Researcher: The target is a DUF2283 domain-containing protein from Cyanobacteriota: MALTQSIEISRYLNIAKALQTVEQRSCWMMFDAEADVLYINFQNPAQAATDSEVTDDDVVIRYIGDQVIGLTILSVSQR

The starting nanobody, numbered sequentially along its chain, is: QVQLQESGGGLVQAGGSLRLSCAASGSTSSLNTVGWYRQAPGKEREFVAGILGGRHTDYADSVKGRFTISRDNDTVYLQMNSLKPEDTAVYYCAADSDYISPREDTLTYWGQGTQVTVSS

Structure prediction before any mutation:
């Protein structure tokens, strides 16, 4: 008996739809479900930020100079 | 430049409790990611617990329900309850000003470690 890994494609189609409007051509994501945090990096490998800003809706914008290099989205389940 | 100093380690009987502290000194930059790690003899260093910002906590499966990470300004604590002999290790505090995952073991500043020994 063979075990096969399944994936729910429809959830990824929703991601594709959302990405149509973003300016970034690529990003790397890691979701930490226990911490309830989504890490999005616009560079690979990820770079250390020189500055950051936390928005009113709990999104951390990470910078090198004036360049946004990633987002750390806090409290994902509350969205 | 940030210096981290762990304290609170020691010898304790199985089932007991210890509270580790990690105090930061030096730069006034915020430490936005803090983690606790441990290394037992003959093993690789492993993630124990982390806190991102002020309240987003994360735990290794082996310590969930027994350990609690918390933070008070520039001091981070690890409350360790229901200790087992397998928790015996040198415990390290690490921190970074960046908002990055503590699970990745990529933090910039590291303490010297504090020994925790759990006897049966």

Every structure and binding change here is a computed prediction, unconfirmed by measurement.

What does Gly54Arg + Asp58Gly + Ser101Pro do to the nanobody?

Modeller: It gives a predicted gain and becomes the best design so far. In CDR2, Asp58 sat near the target's Asp32 and Glu34, so glycine plausibly relieves charge repulsion. In CDR3, Pro101 keeps serine's contact with target Tyr39 and adds Met30. Position 54 has no lasting contact either way. The credit can't be divided among the swaps.

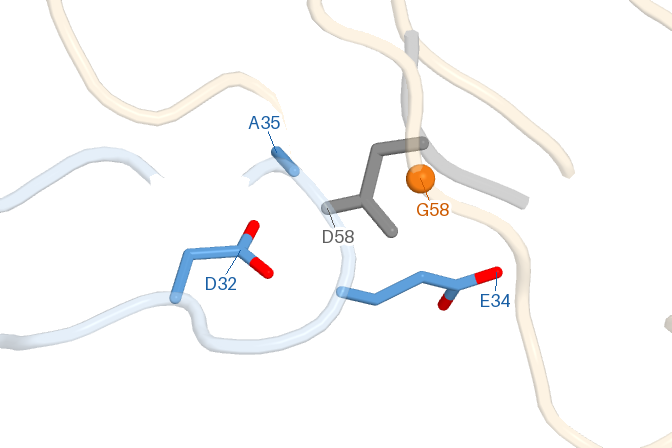
Asp58Gly near target Asp32, Glu34 and Ala35, with the old side chain gray, the new one orange and target residues blue. Throughout, dashed lines are the polar contacts of just the one model drawn; a bond that most other predictions lack is treated as absent in the text.

Researcher: What about Tyr99Phe + Pro101Trp + Arg103Asn in CDR3?

Modeller: That ranks far worse, with no reliable bound structure. Tyr99 lay against target Val54, Val60 and Thr72, and Arg103 formed salt bridges with target Asp32 and Glu34. Losing that charge or crowding proline's site could hurt, but the cause is unresolved.

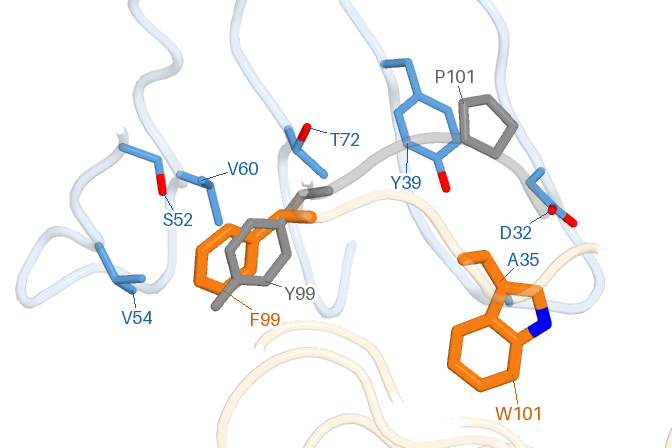
Tyr99Phe and Pro101Trp, with target residues including Tyr39, Val54 and Val60.

Researcher: And His56Arg + Ile100Phe?

Modeller: A large predicted loss, and the mutant's placement is uncertain. His56 in CDR2 touched target Ala35, Val37 and Leu74 and hydrogen-bonded to Ser75, while Ile100 only grazed target Tyr39 and Arg62. Either larger replacement might fit poorly.

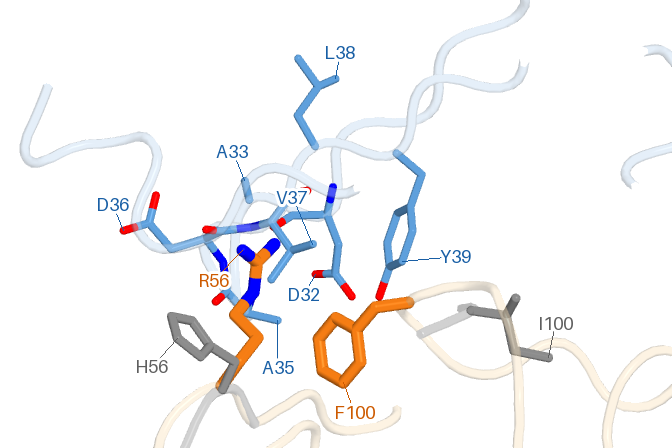
His56Arg and Ile100Phe laid onto the earlier pose, near target Ala35, Val37 and Tyr39.

Researcher: How does Thr106Tyr fare?

Modeller: It is predicted to improve binding and is carried forward. This CDR3 threonine had no stable contact, whereas tyrosine reaches the target's Tyr39, probably adding useful aromatic packing. Other contacts adjust too: the nanobody's Leu52 trades target Tyr39 for Leu74, and its framework Phe47 meets target Glu34.

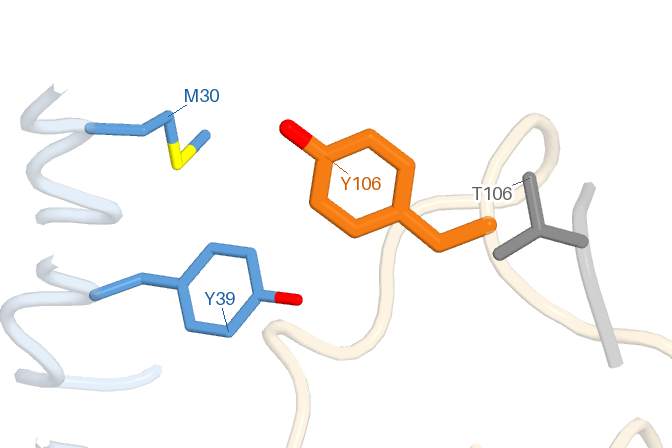
Thr106Tyr beside target Met30 and Tyr39.

Researcher: What happens with Thr28Ile + Leu52Ile?

Modeller: The mutant ranks better, making it the best design so far. Position 28 in CDR1 makes no persistent contact before or after. Ile52 in CDR2 touches target Val37 and Leu74, as leucine did, but its different branching may suit this hydrophobic patch. The nanobody's Pro101 gains Val37, while His56 loses that contact and its hydrogen bond to Ser75. This pair alone can't show which swap helps.

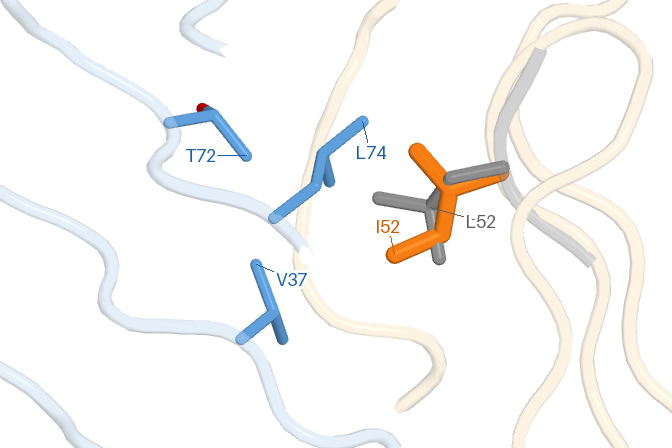
Leu52Ile with target Val37, Thr72 and Leu74.

Researcher: What about His56Thr + Arg103Ser?

Modeller: They are predicted to destabilize the complex greatly, leaving no dependable pose. In the best design so far, His56 hydrogen-bonds to the backbone of target Ala35 and Asp36, and Arg103 rests on target Met30. The shorter replacements may not reach those partners.

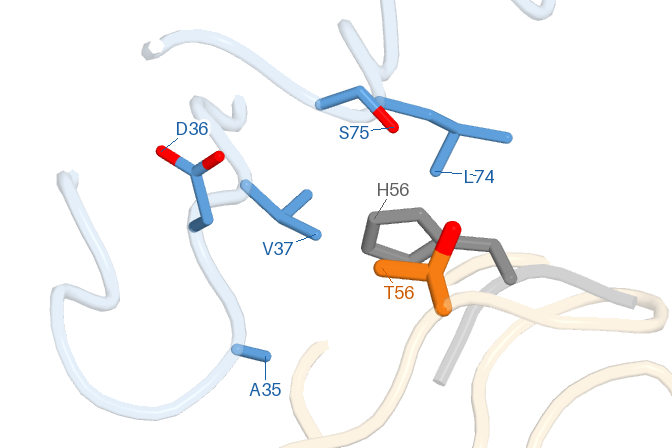
His56Thr with target Ala35, Asp36, Val37, Leu74 and Ser75.

Researcher: And Gly58Leu + Asp98Asn + Tyr106Phe?

Modeller: This ranks far worse, and its binding geometry is unclear. Asp98 in CDR3 has a salt bridge to target Arg62 and a hydrogen bond to the backbone of Ala49. Neutral asparagine cannot keep the charge pairing. However, leucine also adds bulk near target Glu34 and Ala35, and position 106 loses its hydroxyl, so blame is uncertain.

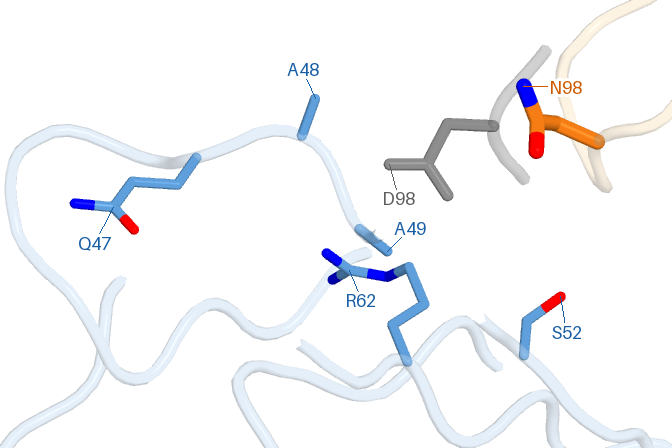
Asp98Asn with target residues including Ala49 and Arg62.

Researcher: What does Ile52Leu + Pro101Ala do?

Modeller: It brings a large predicted loss, without a trustworthy pose. Ile52 covers target Val37 and Leu74, and Pro101 nestles among target Met30, Asp32, Val37 and Tyr39. Alanine offers less surface and less backbone restraint, which may compound any cost of restoring leucine.

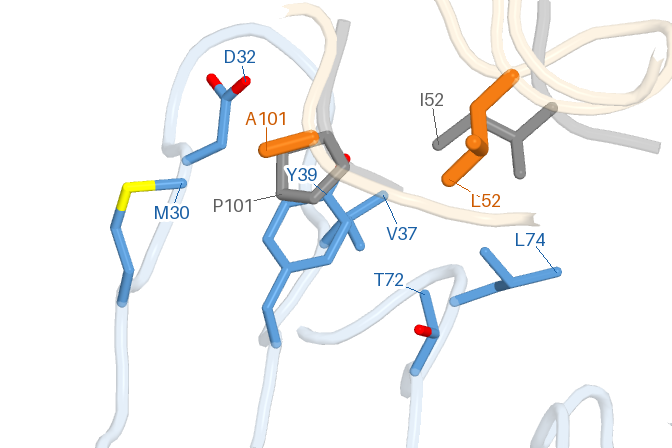
Pro101Ala and Ile52Leu, with target residues including Met30, Val37, Tyr39 and Leu74.

Researcher: How about Tyr99Trp + Tyr106Ser?

Modeller: The pair is predicted to impair binding severely. Trp99 keeps target Val54, Val60 and the backbone hydrogen bond to Thr72, and reaches Leu74, but gives up Ser52. Ser106 loses target Tyr39, and the nanobody's Ile52 leaves Val37 and Leu74. The bigger ring evidently doesn't make up for packing lost elsewhere.

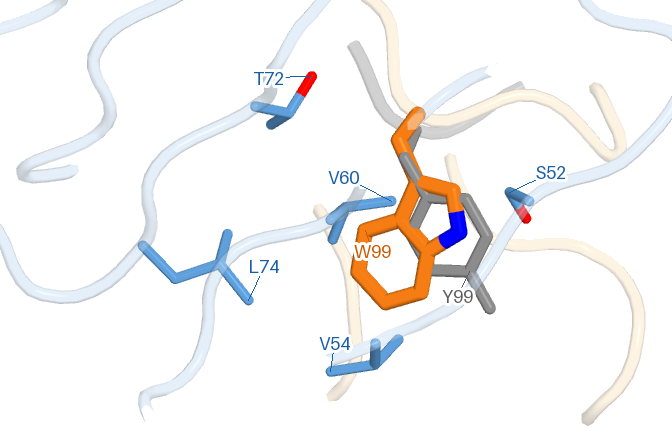
Tyr99Trp with target Ser52, Val54, Val60, Thr72 and Leu74.

Researcher: And Thr57Val + Pro102Leu?

Modeller: That ranks worse. Position 57 in CDR2 only brushes target Ala35 with either residue. Pro102 in CDR3 sat against Ala35, whereas leucine makes just glancing contacts with it, Asp32 and Tyr39. The nanobody's Ile52 also loses its hydrophobic partners, and His56 its hydrogen bond to target Asp36.

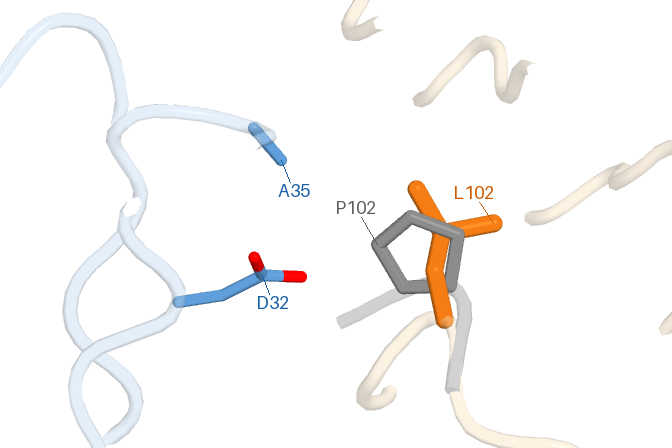
Pro102Leu near target Asp32 and Ala35.

Researcher: What comes of Tyr99Trp + Pro102Ile?

Modeller: A large predicted loss. Trp99 hydrogen-bonds to target Ser52 and still contacts Val54 and Val60, but Ile102 leaves Ala35 and scarcely meets Tyr39. The same Ile52 and His56 contacts disappear, suggesting that these CDR3 changes disturb how CDR2 sits.

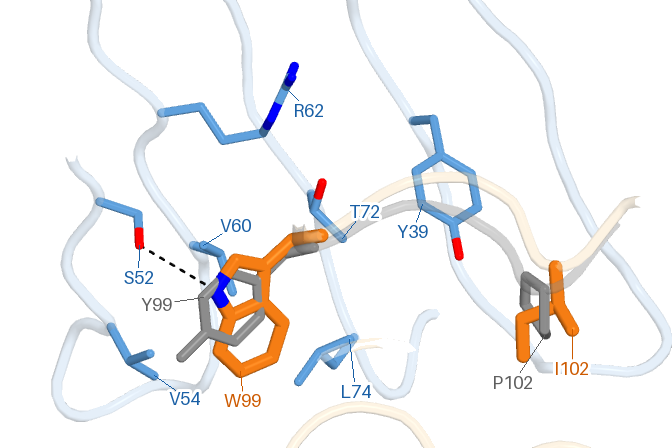
Tyr99Trp and Pro102Ile, with target residues including Tyr39, Ser52, Val54 and Val60.

Researcher: What about Tyr106Asn alone?

Modeller: It is predicted to destabilize the complex considerably. Asparagine loses the contact with target Tyr39, and the pose shifts. The nanobody's Arg55 gains a salt bridge to target Asp58, but Phe47 loses target Glu34 and Ile52 loses Val37. With threonine also ranking below tyrosine, this position appears to need a large ring.

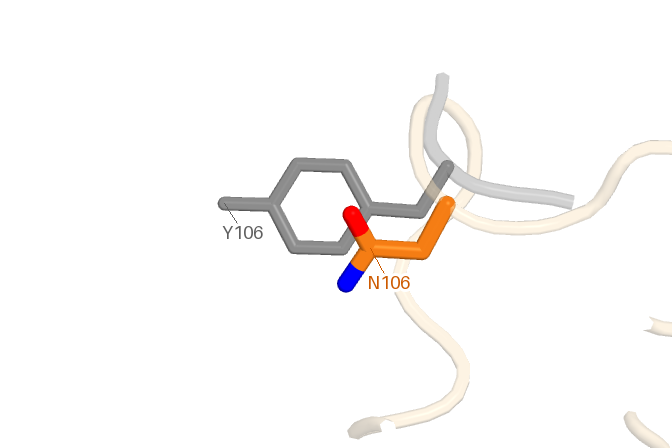
Tyr106Asn, with the old binder laid onto the new pose and no target residue close enough to draw.

Researcher: And Asp98Ala?

Modeller: It ranks far worse, with no convincing bound arrangement. Alanine's side chain can neither pair with target Arg62 nor hydrogen-bond to the Ala49 backbone. As a lone swap, it suggests that aspartate is a polar anchor.

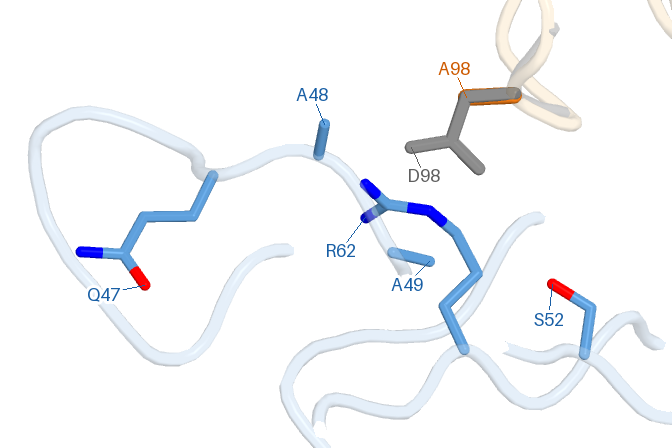
Asp98Ala laid onto the earlier pose, near target Ala49 and Arg62.

Researcher: How does His56Ile do?

Modeller: It is predicted to impair binding greatly, and the pose becomes unreliable. Histidine combines packing against target Asp36, Leu74 and Ser75 with hydrogen bonds to the Ala35 and Asp36 backbone. Isoleucine offers only nonpolar surface. Given the mutants containing arginine and threonine here, both ring shape and hydrogen bonding may matter.

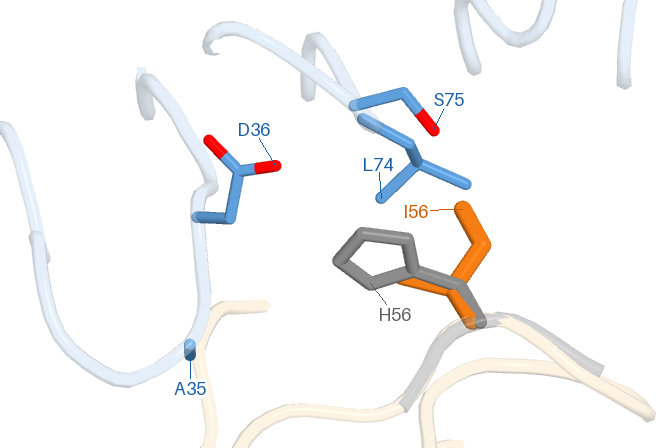
His56Ile laid onto the earlier pose, near target Ala35, Asp36, Leu74 and Ser75.

Researcher: What about Ile100Arg + Arg103Tyr + Tyr106Phe?

Modeller: The result is a large predicted loss. Arg100 and Phe106 retain target Tyr39, Phe106 adds Met30, and Tyr103 touches Met30 and Asp32. The nanobody's Pro101 loses Met30, and its Asp61 approaches the like-charged target Glu34. Those changes may contribute, but the contacts don't readily explain so big a drop.

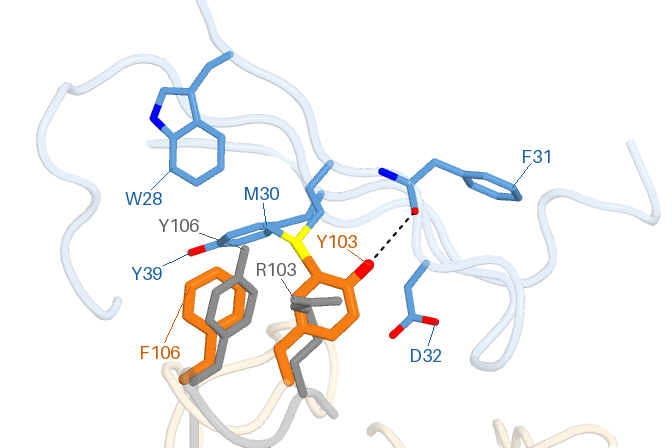
Tyr106Phe and Arg103Tyr, with target residues including Met30, Asp32 and Tyr39.

Researcher: And Asp98Pro + Arg103Asp?

Modeller: This mutant ranks far worse and can't be placed with confidence. Proline removes the carboxylate that binds target Arg62 and Ala49. Aspartate replaces the arginine lying on target Met30, probably bringing negative charge near the acidic Asp32 and Glu34. Either could be costly.

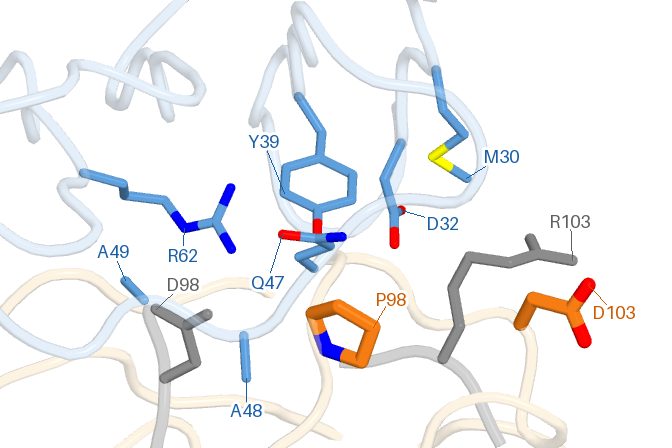
Asp98Pro and Arg103Asp laid onto the earlier pose, near target Met30, Asp32, Ala49 and Arg62.

Researcher: What does Arg103Tyr do by itself?

Modeller: It is predicted to destabilize the complex markedly. Tyrosine only skims target Met30. The nanobody's Ile52 loses target Val37 and Leu74, and Phe47 loses Glu34, although His56 gains hydrogen bonds to Ser75. Arginine's flexible chain and positive charge may suit this region, even without a salt bridge in the best design so far.

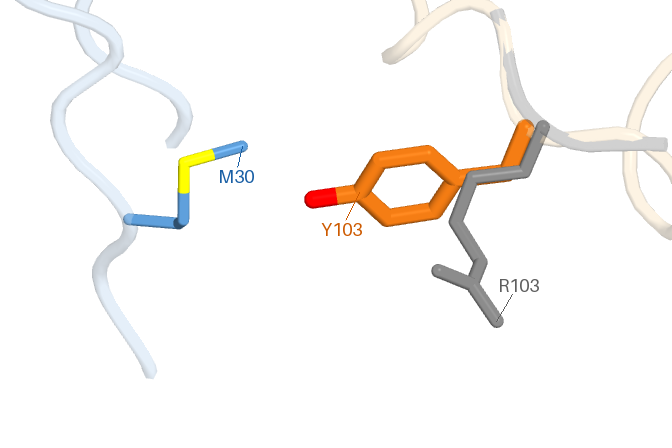
Arg103Tyr near target Met30, with the old binder laid onto the new pose.

Researcher: And Pro102Leu by itself?

Modeller: A predicted loss, with the same contact changes as when Thr57Val accompanied it, so this swap seems sufficient to explain that result. Packing against target Ala35 loosens, and the nanobody's Ile52 and His56 lose contacts. Proline probably holds CDR3 in a shape that lets both loops fit.

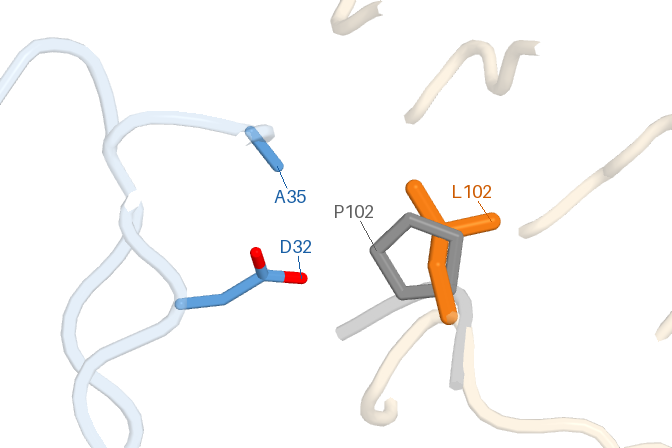
Pro102Leu beside target Asp32 and Ala35.

Researcher: What about Ile52Leu alone?

Modeller: It ranks worse. Leucine still touches target Val37 and Leu74, but the nanobody's Pro101 loses Val37 while Tyr99 regains Thr72. This supports Ile52 as a contributor to the earlier predicted gain. The drop is smaller than with Pro101Ala included, implying that Pro101 matters too.

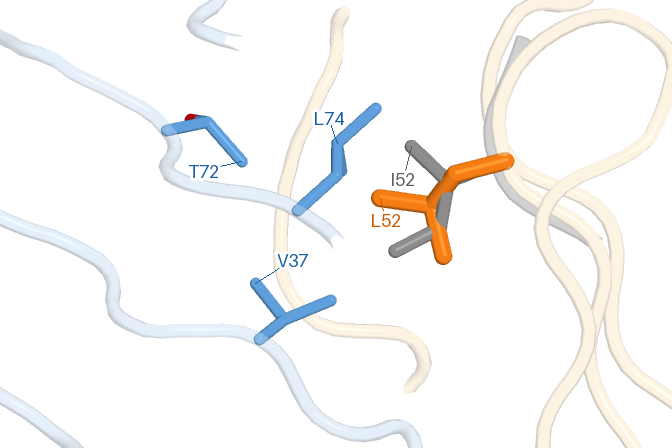
Ile52Leu with target Val37, Thr72 and Leu74.

Researcher: Which design is best overall?

Modeller: The one carrying Thr28Ile + Leu52Ile + Gly54Arg + Asp58Gly + Ser101Pro + Thr106Tyr. It ranks far better than the start and has a confidently predicted interface.

Its sequence is: QVQLQESGGGLVQAGGSLRLSCAASGSISSLNTVGWYRQAPGKEREFVAGIIGRRHTGYADSVKGRFTISRDNDTVYLQMNSLKPEDTAVYYCAADSDYIPPREDYLTYWGQGTQVTVSS

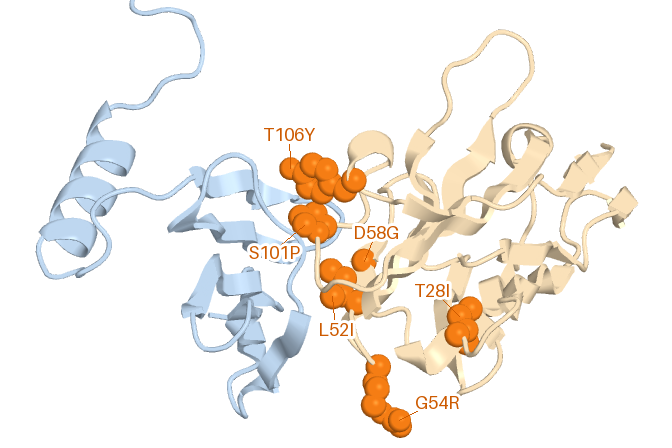
The final complex, with the target pale blue, the binder pale orange and side chains that differ from the start as orange spheres.

Researcher: So what does this target want from a binder?

Modeller: The predictions favor close packing across the target's Met30, Val37, Tyr39 and Leu74, supplied by the nanobody's branched Ile52, compact Pro101 and aromatic Tyr106. Polar anchors complete the fit: acidic Asp98 against target Arg62 and Ala49, and His56 hydrogen-bonding to the backbone of target Ala35 and Asp36. They also favor keeping Pro102 against target Ala35 and Arg103 against Met30. Tyr99 on target Val54 and Val60 looks worth retaining, though it was only changed alongside other swaps.

The predictions argue against removing those anchors, putting a small polar residue at 106, or replacing Pro102 with a bulkier aliphatic side chain. Less certainly, they favor keeping acidic residues away from the target's Asp32 and Glu34.